The target is a bacterial type II toxin-antitoxin mRNA interferase toxin of the RelE/StbE family.

Target sequence: MEIIWGSSFKKAYKKITKADPQLKNKIIKCLGLFANDPFHSSLNTHKLSGKLKDLWAFSVDNDCRVVFNFLDDGNVIMVDIGKHDEVY

Starting nanobody binder, numbered sequentially along the chain: QVQLVESGGGSVQAGGSLRLSCAASGSISSFEAMGWYRQAPGKQRELVAAILDNGIAFYADFVKGRFTISRDNAKNTVYLQMNSLKPEDTAVYYCKAQRPSPDNPDTQESYWGQGTQVTVSS

Modelled complex:
């Protein structure tokens, strides 16, 4: 499984890790878990509803979420990252 | 509560094939994802393959095209076709299913089967 970084995700990642450098290590750990098992229990991976109903999210920590989608080939594209209120 | 029952395990020589089945006690259309995990003695449980409700599947790197996951919503069953089996594939294989919690759609309910033994002899 390959994890593709979308342009919006790259921008959001730079912004959030500049504001909180310790979060960078947490994100890298969660991406490693995700690459091995997208449904690892610690990630709380789930479908989104409403405007985002075709997208998925997983948790980096209690406040930080990654928005992503599964591609037809079984790879994934990261769409956005931020605090819960900012990405939902 | 949903129950998952695995079947199809057993003993086979290296290079052989097995087909695992995971029958659910209710409709599998409510599960956002279903998958197969395995655990060998002294090792951590690891993902083998998963399949989404839209049919997209993904596999662990060690599968290398040898296994195929599929689902049949009419039979409420998920399958793992295992070909070209190796002694390293010896493990207990578990079915897992997950769906949103009814109390909080941002959290997940997960259900596990009891496991089926696969043994591959050299």
């Amino acid at each position: 499984m390959e994890i593709i970084w979308g342009s919006s995700f790259k921008k959001a990642y730079k912004k959030i890790t500049k504001a909180d450098p310790q979060l960078k290590n947490k994100i890298i750990k969660c991406l490693g878990l995700f690459a091995n098992d997208p449904f690892h229990s610690s990630l709380n991976t789930h479908k989104l509803s409403g405007k985002l109903k075709d997208l998925w999210a997983f948790s980096v920590d209690n406040d930080c979420r990654v928005v992503f989608n599964f591609l037809d080939d079984g790879n994934v594209i990261m769409v956005d990252i931020g605090k819960h209120d900012e990405v939902y | 509560q949903v129950q998952l029952v695995e079947s199809g395990g057993g003993s086979v020589q290296a290079g052989g094939s097995l087909r695992l089945s995971c029958a659910a006690s209710g409709s599998i259309s409510s599960f956002e994802a279903m998958g197969w995990y395995r655990q060998a003695p002294g090792k951590q449980r690891e993902l083998v393959a998963a399949i989404l409700d839209n049919g997209i599947a993904f596999y662990a790197d060690f599968v290398k095209g040898r296994f195929t996951i599929s689902r049949d919503n009419a039979k409420n069953t998920v399958y793992l076709q295992m070909n070209s089996l190796k002694p390293e594939d010896t493990a207990v294989y578990y079915c897992k299913a997950q769906r949103p919690s009814p109390d909080n759609p941002d959290t997940q309910e997960s259900y596990w089967g009891q496991g089926t033994q696969v043994t591959v002899s050299s």

All structures and outcomes here are computed predictions for the binding interface, not measurements.

## K96I

Binder Lys96, in CDR3, hydrogen-bonds to the backbone of target Phe39. Does K96I reduce how well the binder holds onto the target?

Result: Yes, the predicted hold is greatly reduced, and the starting design remains the template. Isoleucine makes no steady target contact, and binder Asp106 and Gln108 lose their backbone bonds to target Asn44. Lysine's long reach and hydrogen-bonding tip probably help anchor CDR3.

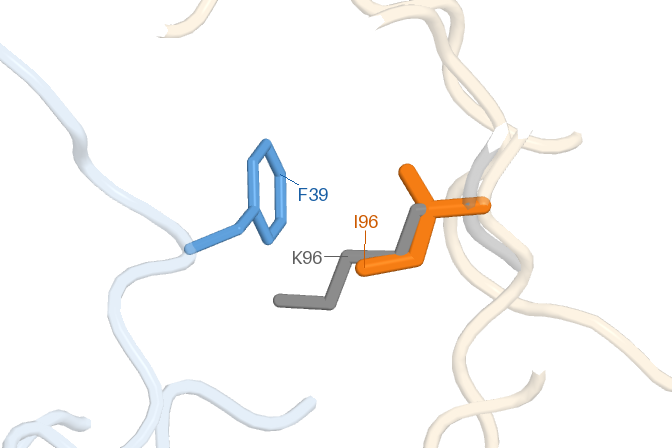
Binder mutation K96I beside target Phe39, with the old side chain gray, the new one orange and target residues blue. In every panel, a dashed line is a polar contact in that particular model; the discussion ignores those that don't recur across predictions.

## E32L

Binder Glu32, in CDR1, packs against target Lys47 and Trp56 and hydrogen-bonds to the Lys47 backbone. Should I prioritize E32L when choosing which binders to make?

Result: No, predicted binding falls, so the template stays. Leucine keeps the packing, but its hydrocarbon side chain cannot form the hydrogen bond, which likely explains the drop. Binder Gln108 also loses its backbone bond to target Asn44.

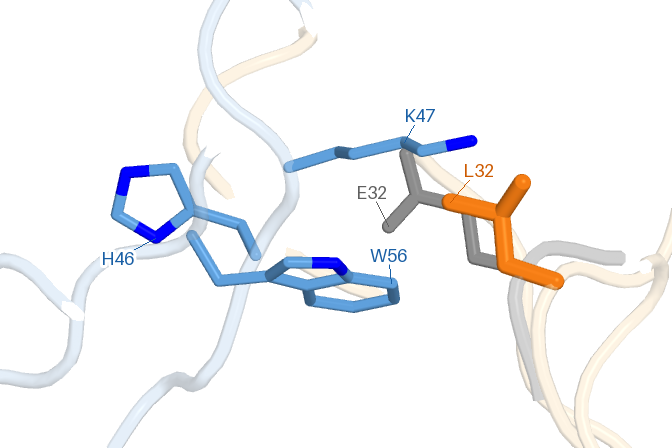
Binder mutation E32L with target His46, Lys47 and Trp56.

## L52T

Binder Leu52, in CDR2, rests against target Phe39, Trp56 and Phe70. How does L52T alter the interaction?

Result: The predicted interaction is enhanced, and this mutant becomes the template. Threonine keeps Trp56 and Phe70 but lets go of Phe39. Binder Asp53, Phe58 and Gln108 gain packing against target Lys47, Met1 and Asn44, respectively. A shorter side chain may let the surrounding binder surface settle closer.

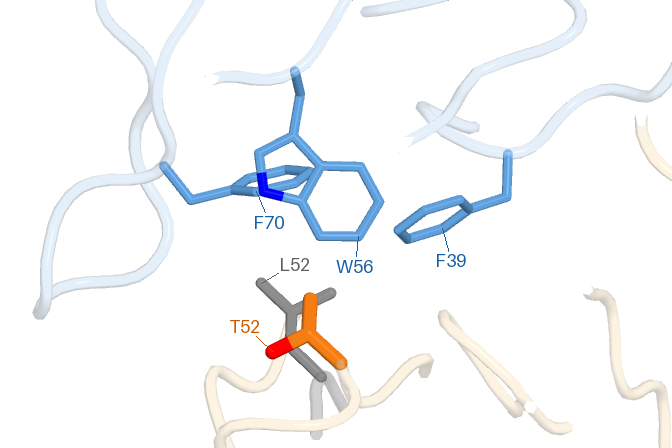
Binder mutation L52T with target Phe39, Trp56 and Phe70.

## T52S+T107N

Binder Thr52 packs against target Trp56 and Phe70, while Thr107, in CDR3, only grazes target Asn44. Can you tell me whether T52S+T107N damages the interface?

Result: Yes, predicted binding suffers, and the template keeps both threonines. Serine, one methyl group smaller, touches Trp56 but no longer Phe70, and Asn107 remains peripheral. The lost packing is a plausible cause, though this mutant cannot separate the two mutations.

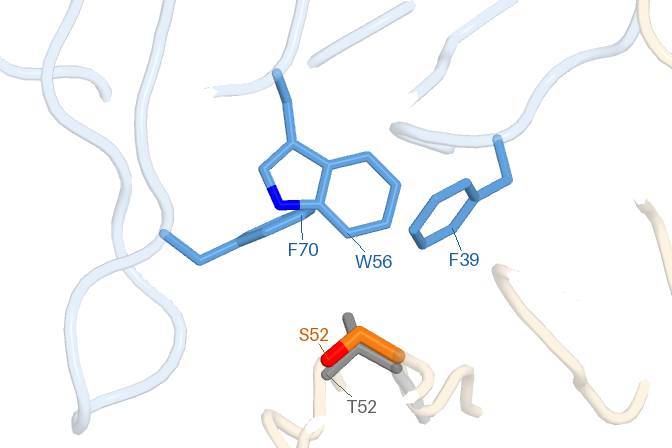
Binder mutation T52S with target Phe39, Trp56 and Phe70.

## F58L

In the template, CDR2 residue Phe58 lies against target Met1. Is the F58L variant going to bind the target worse?

Result: No, it is predicted to bind better and becomes the template. Leucine packs against target Pro38, Phe39, Phe70 and Gly74, and binder Ile56 picks up target Leu71. Phenylalanine touched the same patch in the starting design, so leucine's advantage may be an easier fit for a smaller, flexible hydrophobic group.

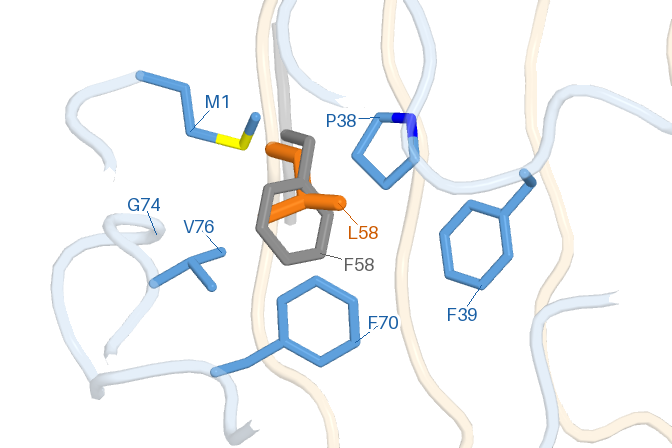
Binder mutation F58L with target Met1, Pro38, Phe39, Phe70, Gly74 and Val76.

## L58I+Q108V

Binder Leu58 covers target Pro38, Phe39, Phe70 and Gly74. Gln108, in CDR3, packs against target Asn44, Thr45 and His46 and bonds to Asn44 through its backbone. Is binding lower or higher after L58I+Q108V?

Result: Higher, by prediction, and both mutations enter the template. Ile58 touches only Phe70, while Val108 keeps just the packing and backbone bond with Asn44. Binder Asp106 trades its backbone bond to Asn44 for a hydrogen bond to target His84, and binder Ile56 leaves Leu71. The sparser packing does not explain the gain, and neither mutation can be credited alone.

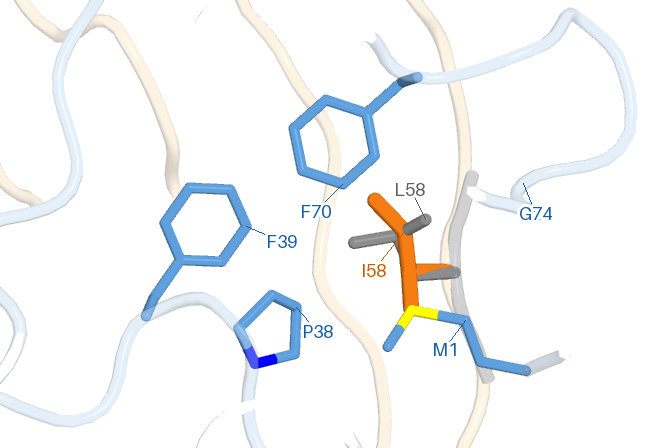
Binder mutation L58I with target Met1, Pro38, Phe39, Phe70 and Gly74.

## A33N

Binder Ala33, in CDR1, sits against target Phe39. Does A33N loosen the binder's hold?

Result: No, the predicted hold is about the same, and the template keeps alanine. Asparagine still packs against Phe39. Binder Gln98 stops packing on that residue and moves its hydrogen bond from the backbone of target Thr45 to that of Phe39, while binder Thr107 settles against target Asn44. These gains and losses may cancel.

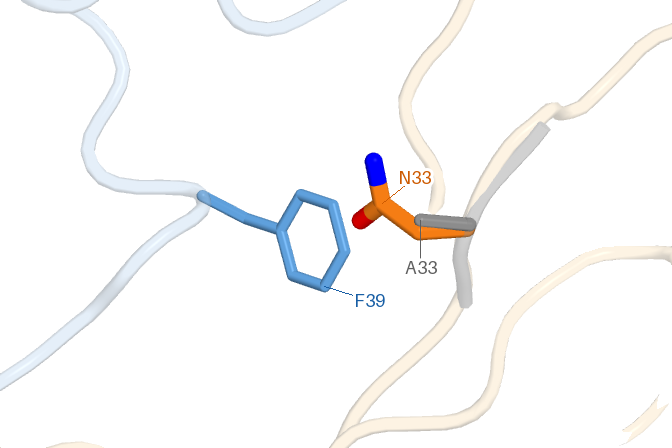
Binder mutation A33N beside target Phe39.

## E32R+I58L

Binder Glu32 bonds to the backbone of target Lys47 and packs against Lys47 and Trp56, while Ile58 touches target Phe70. Should I prioritize E32R+I58L?

Result: No, predicted binding falls, and neither mutation is kept. Arginine retains the packing but loses the hydrogen bond and brings a positive charge near Lys47. Leu58 reaches target Phe39 and Gly74 as well as Phe70. Arginine looks the likelier cause, but the pair does not establish that.

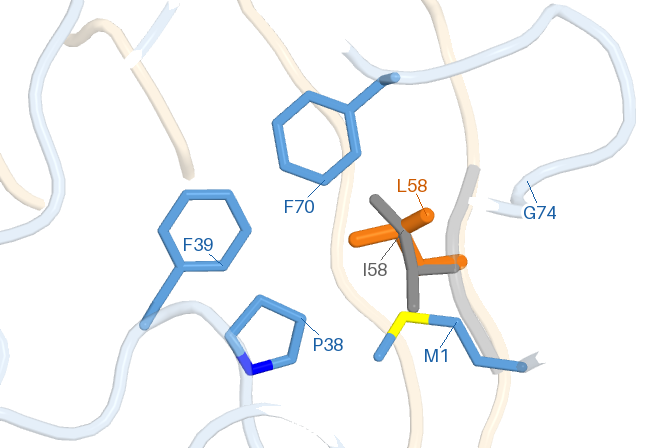
Binder mutation I58L with target Met1, Pro38, Phe39, Phe70 and Gly74.

## T107Y

Binder Thr107 makes only glancing contact with target Asn44. How does T107Y alter the interaction?

Result: The predicted interaction is essentially unaltered, and the template stays. Tyrosine also just brushes Asn44, suggesting that its ring finds little target surface to use.

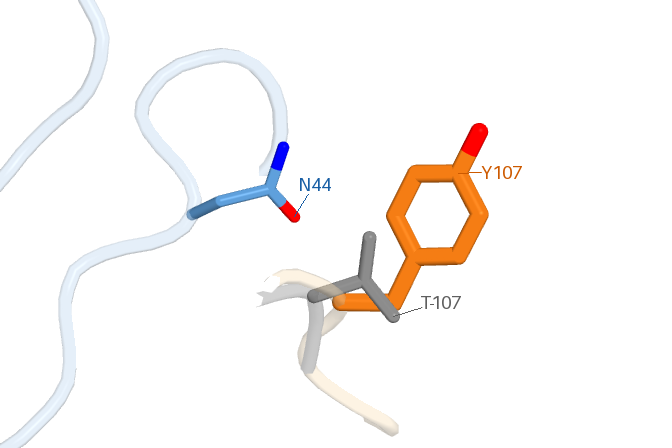
Binder mutation T107Y beside target Asn44.

## A33L+Q98F

Binder Ala33 and CDR3 residue Gln98 both pack against target Phe39, and Gln98 hydrogen-bonds to the backbone of target Thr45. Would you be able to tell me whether A33L+Q98F damages the interface?

Result: Yes, predicted binding suffers severely, and the pair is dropped. The complex cannot be modelled reliably, so there are no new contacts to interpret. Two enlarged side chains may crowd Phe39, and phenylalanine lacks glutamine's hydrogen-bonding amide, but each mutation's share is unknown.

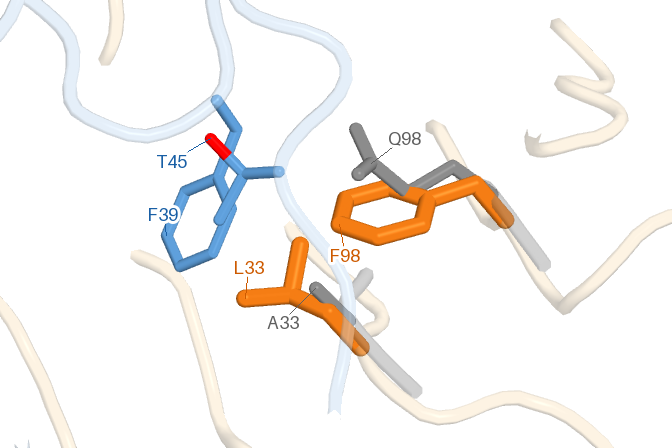
Binder mutations Q98F and A33L with target Phe39 and Thr45.

## A57E+Q98Y

Binder Ala57, in CDR2, skims target Asp73 and Gly74. Binder Gln98 packs against target Phe39 and bonds to the Thr45 backbone. Is the A57E+Q98Y variant going to bind worse?

Result: Yes, it is predicted to bind far worse, and the template stays. Tyrosine keeps glutamine's contacts and adds packing against Thr45, while Glu57 remains at the margin. However, binder Asp106 and Val108 lose their hydrogen bonds to target His84 and Asn44. The ring may displace CDR3, or glutamate may be repelled by Asp73.

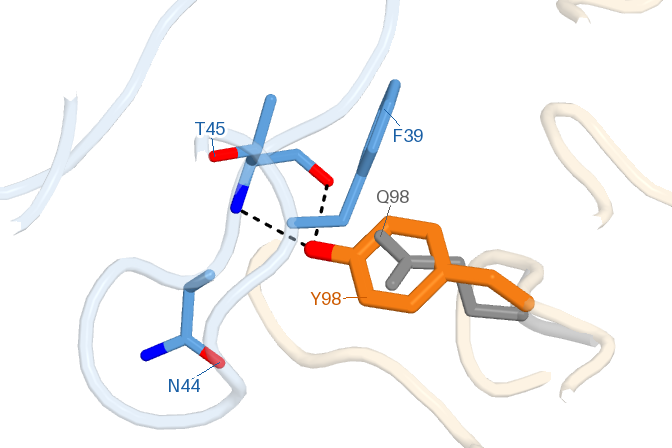
Binder mutation Q98Y with target Phe39, Asn44 and Thr45.

## E32R

Binder Glu32 lies against target Lys47 and Trp56, bonded to the Lys47 backbone. Is binding lower or higher after E32R alone?

Result: Predicted binding is lower, so glutamate stays. Arginine again keeps the packing and loses the bond, probably because its side chain donates hydrogen bonds and cannot take over glutamate's role as an acceptor. This mutation could account for the drop with E32R+I58L, leaving leucine versus isoleucine at 58 unsettled.

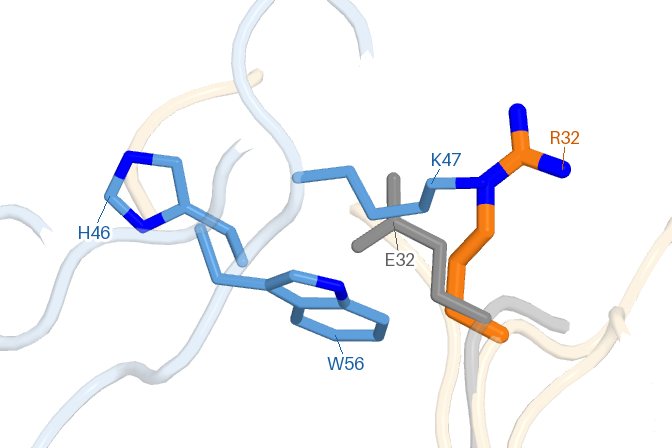
Binder mutation E32R with target His46, Lys47 and Trp56.

## K96I+T107K

Binder Lys96 bonds to the backbone of target Phe39, and Thr107 grazes target Asn44. May I ask whether K96I+T107K reduces the binder's hold?

Result: Yes, the predicted hold is reduced, and the template is unchanged. Ile96 again has no steady partner, and Lys107 only brushes target Asn44 and Asn62. Binder framework residue Asp61 also loses its bond to the backbone of target Met1. Since K96I alone hurt the starting design, it is the likelier cause.

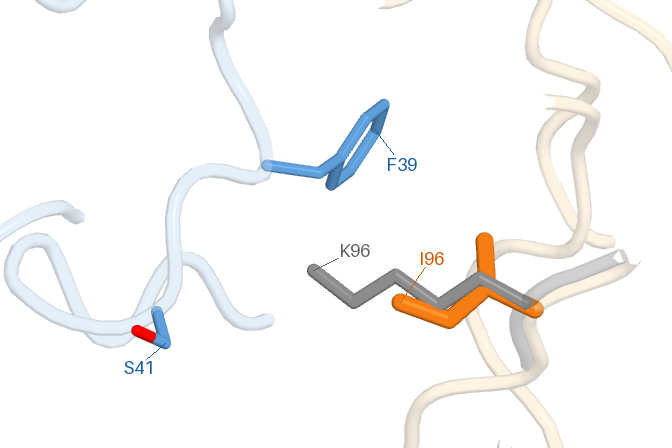
Binder mutation K96I with target Phe39 and Ser41.

## T107N

Binder Thr107 sits at the edge of the interface, near target Asn44. Should I prioritize T107N on its own?

Result: There is no particular reason to, as predicted binding is about unchanged, and threonine stays. Asparagine makes the same faint contact. This points to serine as the cause of the drop with T52S+T107N, although that mutant had an earlier template.

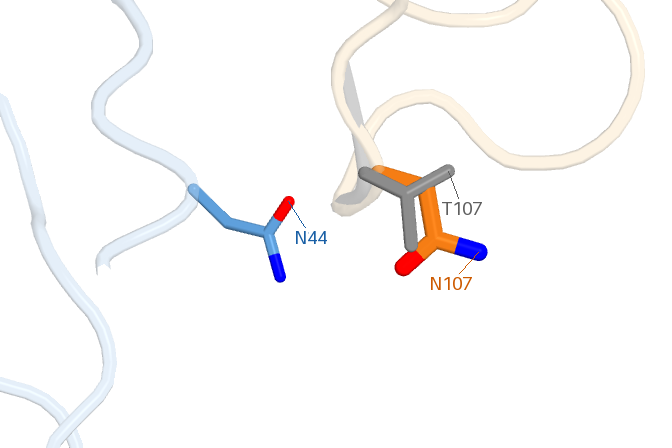
Binder mutation T107N beside target Asn44.

## E32L on the current template

Binder Glu32 still packs against target Lys47 and Trp56 and bonds to the Lys47 backbone. How does E32L alter the interaction now that positions 52, 58 and 108 have changed?

Result: The predicted interaction is diminished, and the template stays. Leucine packs against target His46 as well as Lys47 and Trp56, but the extra contact apparently cannot replace the hydrogen bond.

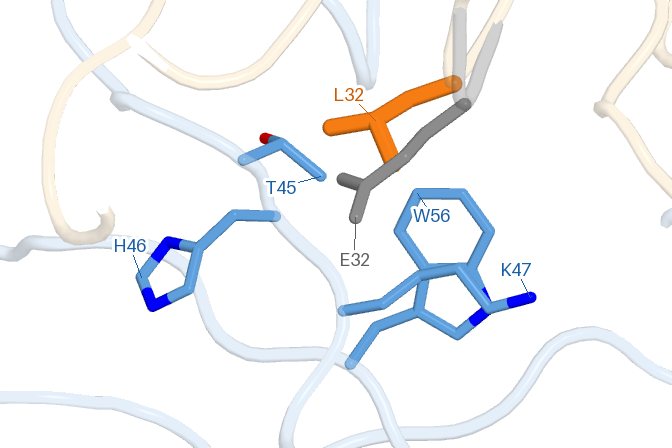
Binder mutation E32L with target Thr45, His46, Lys47 and Trp56.

## T52F

Binder Thr52 rests against target Trp56 and Phe70. Can you tell me whether T52F damages the interface?

Result: Yes, predicted binding suffers greatly, so threonine stays. Phenylalanine adds target Phe39, and binder Ile58 gains target Pro38 and Gly74, but binder Val108 loses its backbone bond to target Asn44. The ring may prop the binder out of position, consistent with threonine also outperforming the larger leucine.

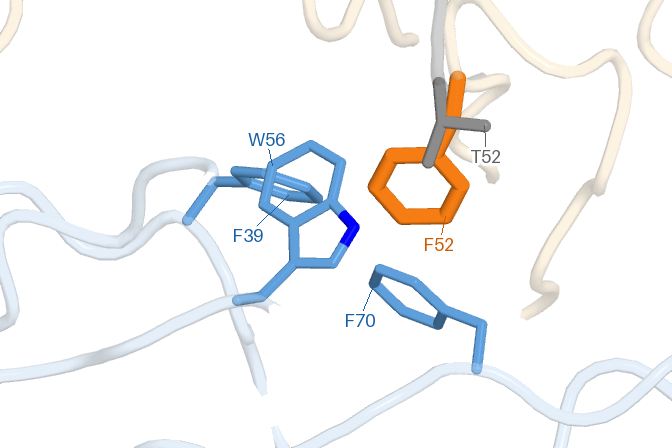
Binder mutation T52F with target Phe39, Trp56 and Phe70.

## E32Q+D106M

Binder Glu32 bonds to the backbone of target Lys47 and packs against Lys47 and Trp56. Asp106, in CDR3, both hydrogen-bonds to and packs against target His84. Is the E32Q+D106M variant going to bind worse?

Result: No, it is predicted to bind about equally, and the template stays. Glutamine preserves all of glutamate's contacts, while methionine keeps only the packing against His84. Neither the charge at 32 nor the His84 bond seems essential, though the mutations could offset each other.

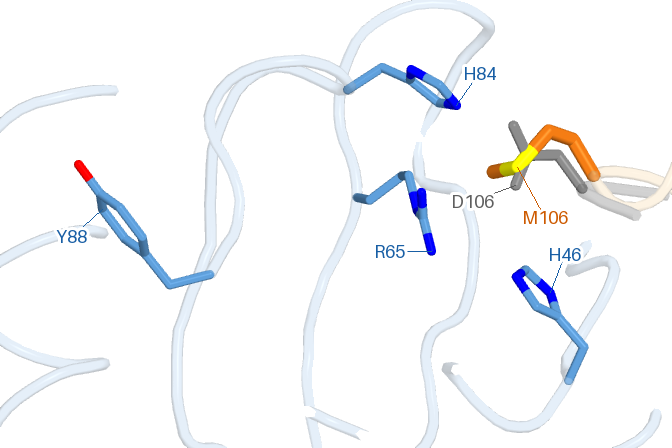
Binder mutation D106M with target His46, Arg65, His84 and Tyr88.

## What the target wants from a binder

The best design carries L52T+F58I+Q108V and is predicted, with a confidently modelled interface, to bind far better than the starting nanobody.

Final sequence: QVQLVESGGGSVQAGGSLRLSCAASGSISSFEAMGWYRQAPGKQRELVAAITDNGIAIYADFVKGRFTISRDNAKNTVYLQMNSLKPEDTAVYYCKAQRPSPDNPDTVESYWGQGTQVTVSS

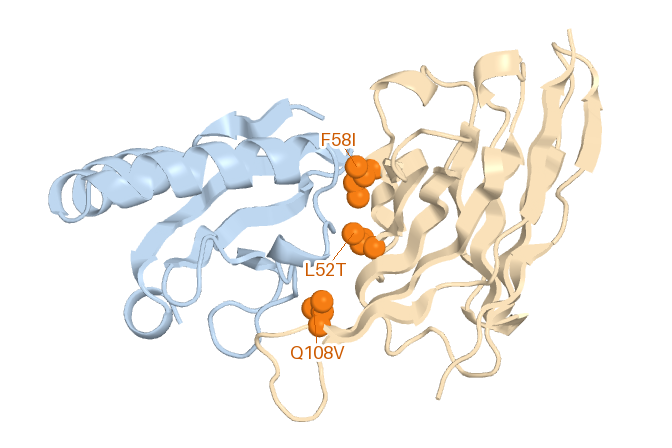
The final complex, with the target pale blue, the binder pale orange and side chains that differ from the start as orange spheres.

The predictions favor modest side chains against the target's aromatic patch of Phe39, Trp56 and Phe70. At binder position 52, threonine does best: leucine and especially phenylalanine appear too large, and serine probably too small. At 58, they favor an aliphatic residue, with leucine beating phenylalanine and isoleucine succeeding alongside Val108.

They also favor keeping hydrogen bonds to the target's backbone. Binder Lys96 reaches Phe39, and position 32 needs an acceptor for Lys47, meaning glutamate or probably glutamine rather than leucine or arginine. Binder Gln98, which bonds to Thr45, is safest left alone, since both mutants with a ring there fare far worse in prediction, though each carries a second mutation.

The backbone bond from binder position 108 to target Asn44 is missing in several poorer mutants and looks worth protecting. The best model also retains binder Tyr37 and Leu47 against target Asp37, and a salt bridge from binder Asp53 to target Lys47, none of them tested by mutation. Binder position 107 tolerates asparagine or tyrosine, and 33 tolerates asparagine, without predicted gain. Overall, the predictions argue against adding bulk around target Phe39 or trading a bond to the target's backbone for hydrophobic contact.